# Designing a minibinder against ribosomal protein L7ae

The target is 50S ribosomal protein L7ae from Bacillota: MVNKILSLLGLARRAGKTVLGFDSTCAAMEKGRIRLVIMAGDTAVNTRKKMEKNCRRHNVPFYYLANREELGRAIGKKAQVVLGLPTHGLTGLIMKELTAYARAGGVAQRVPCEDDKK

The starting design is a 92-residue minibinder: SEEELERFIESRSRDELKKYAKEFFDEVFEADRRGRPSRSLMEDALRFFTRVEEHVRKREGRDSDEARRLVRELRELKEAVRSMLKLFDRRQ

In silico complex, binder last:
Amino acid sequence: MVNKILSLLGLARRAGKTVLGFDSTCAAMEKGRIRLVIMAGDTAVNTRKKMEKNCRRHNVPFYYLANREELGRAIGKKAQVVLGLPTHGLTGLIMKELTAYARAGGVAQRVPCEDDKK
Amino acid sequence: SEEELERFIESRSRDELKKYAKEFFDEVFEADRRGRPSRSLMEDALRFFTRVEEHVRKREGRDSDEARRLVRELRELKEAVRSMLKLFDRRQ
């Protein structure tokens, strides 16, 4: 499950359907261009709290996945802490895999958002 | 053939068609991951997803949540395969 999600992230990166890093993701989210946020599980507490607040404010679902080295490898980089994904079919597929992974007792954690409260 | 494809789709339930669509995408995706992408396989998948979408829309006289969800999923699969096809064309 995690390997498939990471592979789909790699495809999204190659297709130009990723936004990399905290600041770029937040900026794109302000413009309504982000449908999904993924963070490394080893992200610093302050960064996690800021991203959670932003995602909640913009009604964007948020998941923890892997660690920064694993996320980095998936997209052809040494390390990556934050990924933003725009509206796209690949993002939809990734969200479905994340939901299945969470249901199977995986360690990915979904950050509550407006859709979760419905 | 087109006739064989149509008969196959007509004889399957919505759940079966959803399962086959996911399996077809996984086959296309796995070929790409292994460094052996196939244009014809990608095109065949796109054709299959389109025909299943048409079938589901035609057969569902009432919009059901399951039918709408399947149509949306098929569109997402098509968009993903189109992205792979675009990347394939850039490699040429």

All structures here are computer models, and every effect on binding is predicted from them rather than measured.

## Helix 4 and the surface around target H88

The first variant combines V52A, away from the interface in binder helix 3, with S83V in helix 4, where serine hydrogen-bonds to target H88. Predicted affinity is lower than for the starting design, which remains the incumbent. V83 packs against target L11 and A15, but it has no hydroxyl, and the new packing may not repay the lost bond.

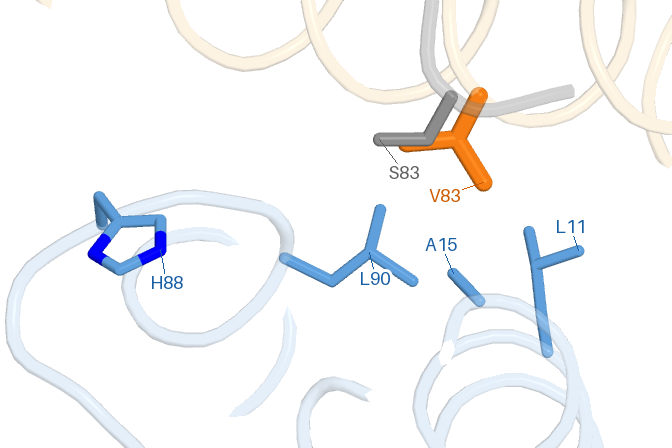
S83V with target L11, A15, H88 and L90, showing the old side chain in gray, the new one in orange and target residues in blue. Only one of the repeated predictions is pictured each time, with dashes for its possible hydrogen bonds; a bond that most other predictions lack is treated as absent in the text.

Next, S83Q replaces the same serine, while E73D shortens a helix 4 glutamate that lies against target K96. Predicted affinity falls sharply, and the model cannot place the binder with confidence. Glutamine may be too long for the serine's space, or aspartate too short to reach the lysine.

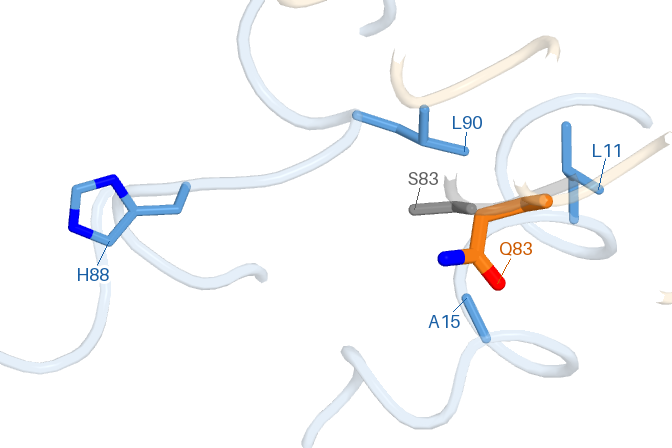
S83Q with target L11, A15, H88 and L90.

K19R alters a helix 2 residue with no steady target contact. It comes with E76N in helix 4, where glutamate forms salt bridges with target R35 and K96 and rests on G89 and G92. Predicted affinity is higher, and this variant becomes the incumbent. N76 packs on target G89 and L93, and binder E73 takes over the bridge to K96, although binder K18 and K22 now approach that positive charge too. A compact, neutral side chain may fit better here, but its effect cannot be separated from that of K19R.

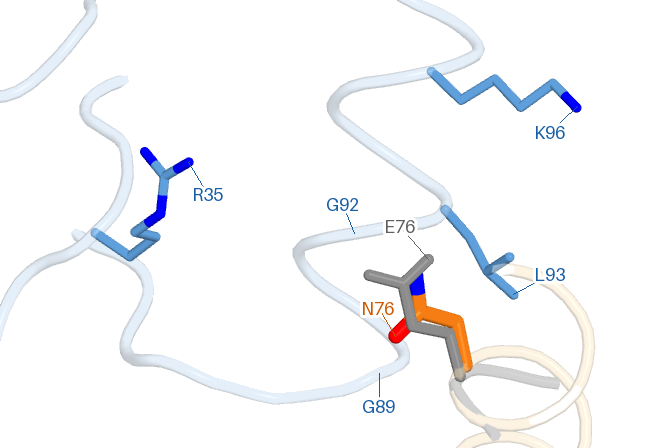
E76N with target R35, G89, G92, L93 and K96.

## The face formed by target L8, L11 and L93

In helix 2, K22Y replaces a lysine near target K96, and F29W enlarges a ring that covers target S7, L8 and L11. The pair lowers predicted affinity. Y22 packs on K96, while W29 keeps the old contacts and adds a hydrogen bond to S7. These apparent gains leave the decline unexplained.

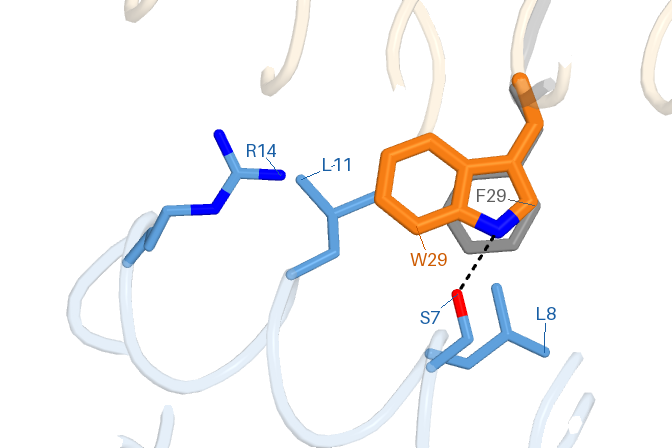
F29W with target S7, L8, L11 and R14.

F25Y and L77Y put tyrosines where binder F25 touches target L8 and L93 and binder L77 touches L93. Predicted affinity is far lower, with no reliable binding arrangement. Burying hydroxyls against leucines is probably costly, and a ring at 77 may also crowd the site.

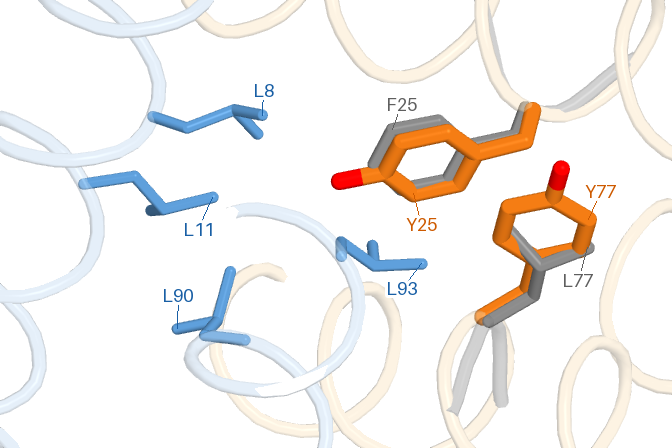
F25Y and L77Y laid onto the incumbent's pose, with target L8, L11, L90 and L93.

The next variant carries K18A, removing a charge near target K96, along with F29R and L77M, which replace the residues covering target S7, L8, L11 and L93. Predicted affinity drops steeply, and the binder's position becomes uncertain. Arginine's charge on a hydrophobic patch is a plausible cause, though the other substitutions may contribute.

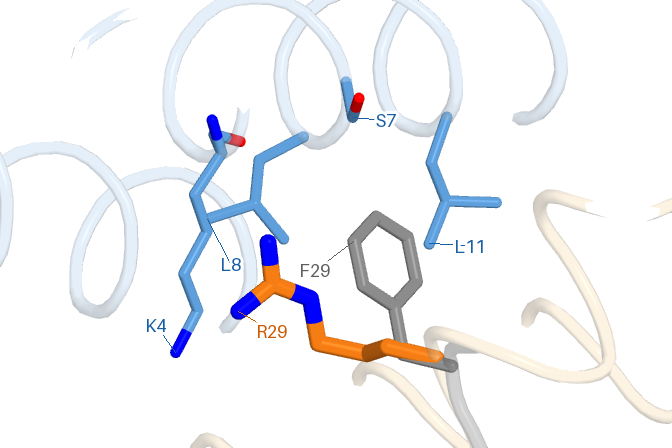
F29R laid onto the incumbent's pose, with target K4, S7, L8 and L11.

## The margins of the interface

L46H in helix 3 joins V71I and R91A in helix 4. None of the old residues steadily touches the target in the incumbent, although R91 lay near target R14 in the starting design. Predicted affinity rises, so all three substitutions are carried forward in a new incumbent. The new side chains make no steady contacts either, but binder L87 regains the packing on target A15 that it had at the start. Less positive charge near R14, or a subtle shift of the helices, could account for the gain.

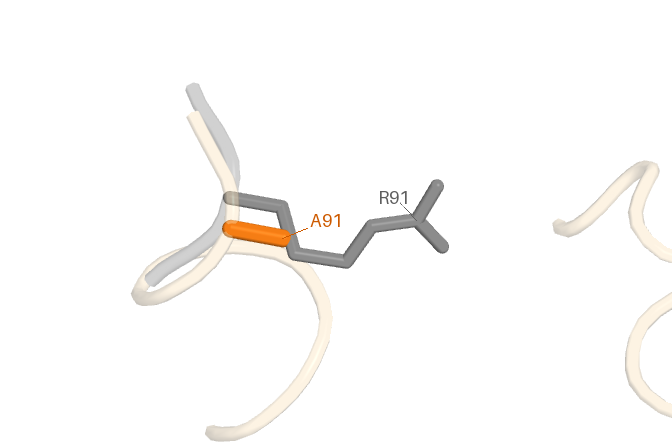
R91A, with no target residue close enough to be drawn.

R69E reverses a helix 4 charge that has no steady target partner, and E73L removes the salt bridge to target K96. Predicted affinity is essentially unchanged, and the incumbent stays. L73 only grazes target L93 and K96, but E69 now bridges to K96, so one acid may be standing in for the other.

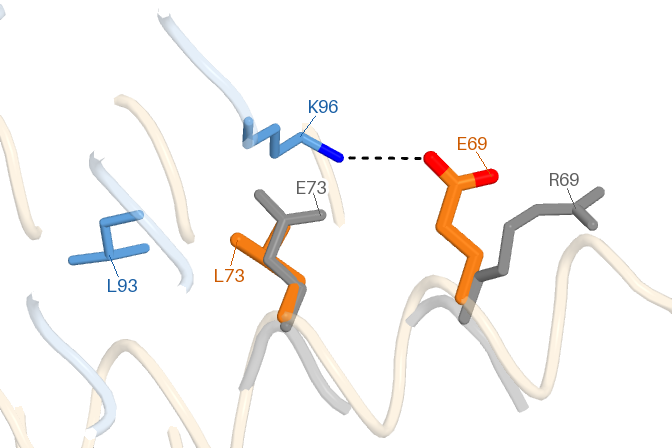
E73L and R69E with target L93 and K96.

## Contacts around target R14 and H88

S83V again replaces the hydrogen-bond partner of target H88, this time alongside D44V, off the interface in helix 3. The result is lower predicted affinity. V83 packs on target L11, A15 and L90, and binder E79 picks up a hydrogen bond to H88, but binder L87 loses target A15. Two declines with different companion substitutions point toward the valine.

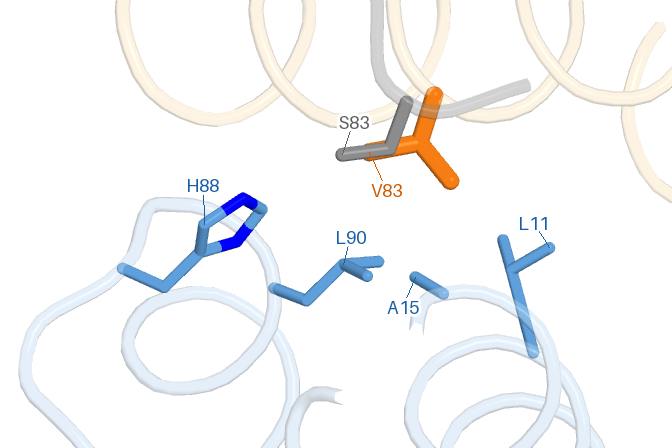
S83V with target L11, A15, H88 and L90.

D32F in helix 2 and E73L in helix 4 remove the acids paired with target R14 and K96, respectively. Predicted affinity is much lower. F32 lies on target L11 and R14, and L73 on K96, but neither offsets a charge. Binder F25, A80 and S83 also lose their contacts with target L8, L90 and H88, respectively, suggesting that the whole binder sits differently.

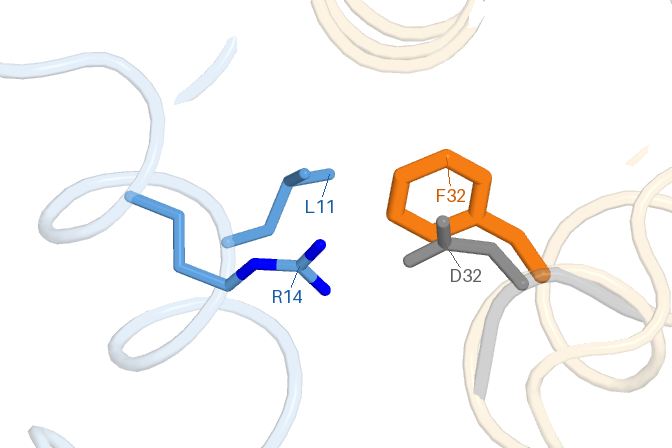
D32F with target L11 and R14.

Another variant combines D32F and S83V, replacing the partners of target R14 and H88, with R33N, where arginine just brushes target S7. Here too, predicted affinity falls a long way. N33 still skims S7, F32 touches target L11, and V83 touches L11 and L90. Binder N76 slides from target G89 to G92, while binder F25 loses target L8 and binder E79 loses H88. The polar pairs may have been holding the helices in register.

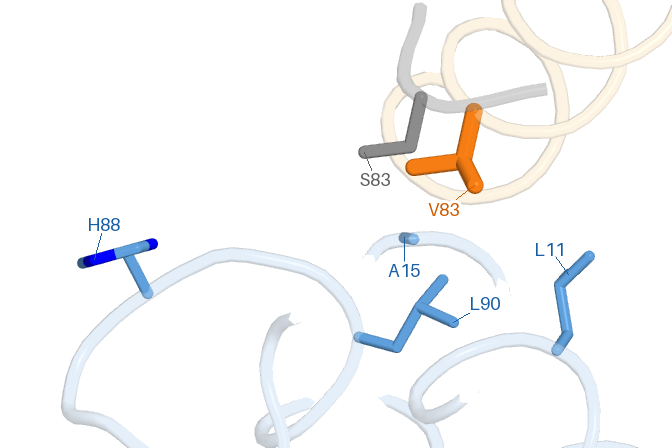
S83V with target L11, A15, H88 and L90.

## Helix 2 and the neighboring helix 3

F29L trims the side chain covering target S7, L8 and L11, and E43R reverses a helix 3 charge outside the interface. Predicted affinity holds about level, leaving the incumbent in place. L29 packs on target K4 and L8, while R43 finds no steady partner. Position 29 thus seems to tolerate a smaller hydrophobic residue.

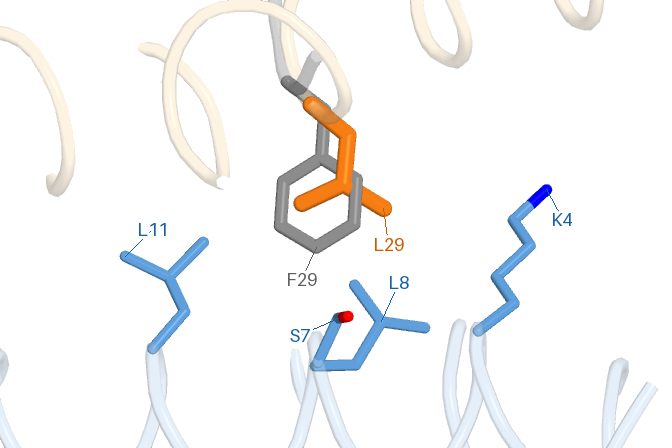
F29L with target K4, S7, L8 and L11.

A21S in helix 2 and K58R in helix 3 change residues with no steady target contact. Predicted affinity barely moves, and neither is kept. The replacements also stay clear of the target, which probably explains their lack of effect.

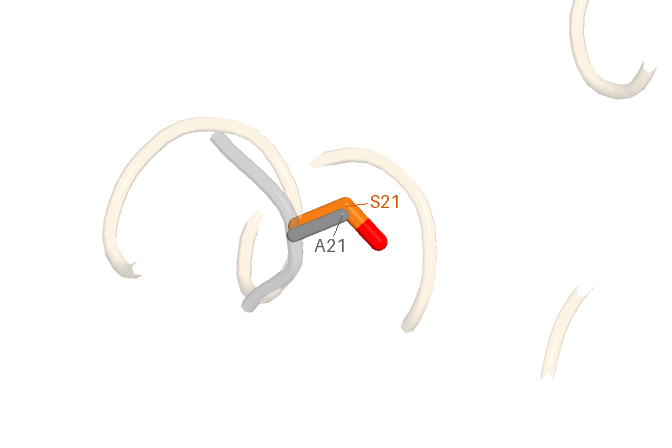
A21S, with no target residue close enough to be drawn.

## Along helix 4, from target K96 to G89

E73L and S83V together remove the salt bridge to target K96 and the hydrogen bond to target H88. Predicted affinity is far lower. L73 packs on K96 and V83 on target L11. Once more, binder N76 moves from target G89 to G92, and binder F25 and E79 lose target L8 and H88. Without E69 to supply another acid, the loss of E73 probably adds to the cost of valine.

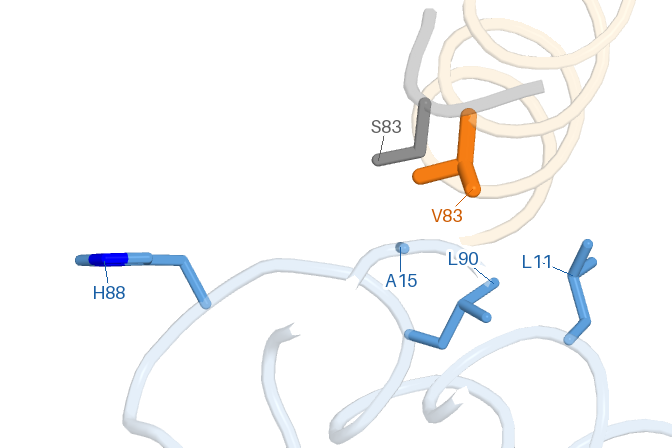
S83V with target L11, A15, H88 and L90.

R33N, at the light contact with target S7, is now combined with R62G in a binder loop away from the target and L77Q at the contact with target L93. Predicted affinity plunges, and no dependable pose emerges. A polar amide probably suits L93 poorly, although the glycine could also loosen the binder's fold.

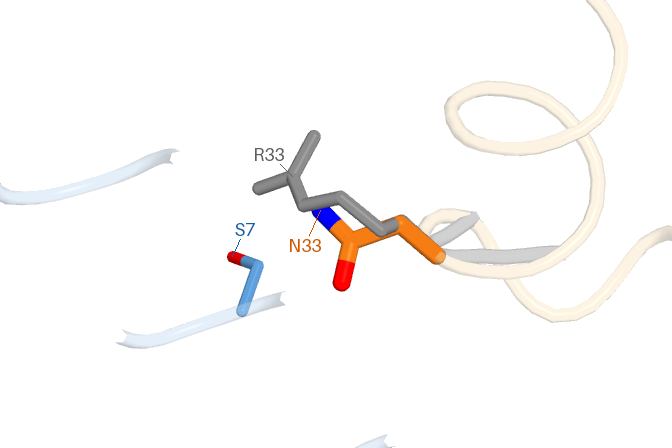
R33N laid onto the incumbent's pose, with target S7.

K22Q neutralizes a binder lysine that now lies near target K4. With it, E79L replaces a glutamate that packs on target H88 and G89 and hydrogen-bonds to the G89 backbone. The variant's predicted affinity is much lower. Q22 hydrogen-bonds to target K96, and binder K18 no longer sits near that charge, but L79 retains only the packing on G89. Losing the backbone bond and the H88 contact is the likelier cause.

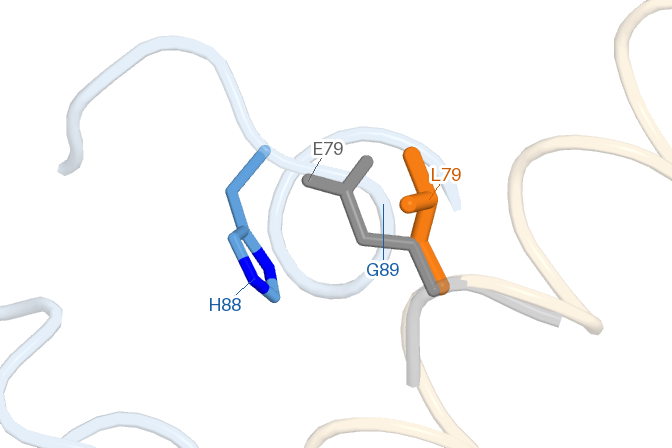
E79L with target H88 and G89.

## What the target wants

The best design carries K19R, L46H, V71I, E76N and R91A. Its interface is confidently modelled, and its predicted affinity is far higher than that of the starting design.

Its sequence is: SEEELERFIESRSRDELKRYAKEFFDEVFEADRRGRPSRSLMEDAHRFFTRVEEHVRKREGRDSDEARRLIRELRNLKEAVRSMLKLFDRAQ

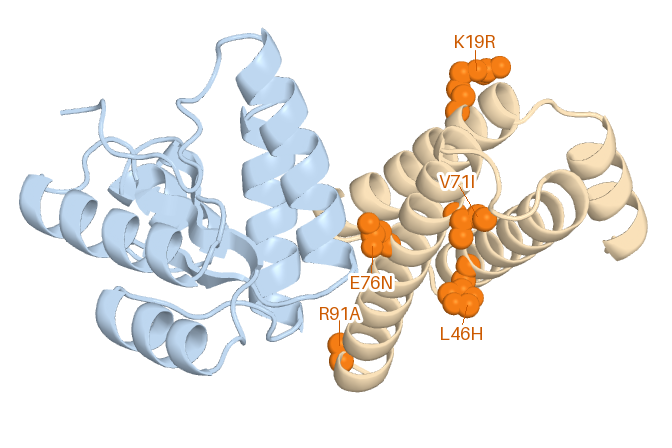
The final complex, with the target in pale blue, the binder in pale orange and the side chains that differ from the start as orange spheres.

The predictions favor a hydrophobic center built from binder helices 2 and 4. Binder F25, F29, L77, A80, M84 and L87 cover target L8, L11, A15, L90 and L93. Leucine appears acceptable at 29, whereas every variant that changes L77, or puts a polar or charged group at 25 or 29, has lower predicted affinity.

Around that center, the models favor specific polar partners: binder D26 for target K4, D32 for R14, a small hydroxyl at 83 for H88, E79 for the G89 backbone, and an acid at 73, or perhaps 69, for K96. The best design also has a compact, neutral N76 against target G89 and L93, and no positive charge at 91.

Because the substitutions always come in groups, these preferences are inferences, and the one for D26 rests on its modelled contact alone. The most consistent warning from the predictions is against trading a salt bridge or hydrogen bond for extra hydrophobic packing when nothing else takes over the polar role.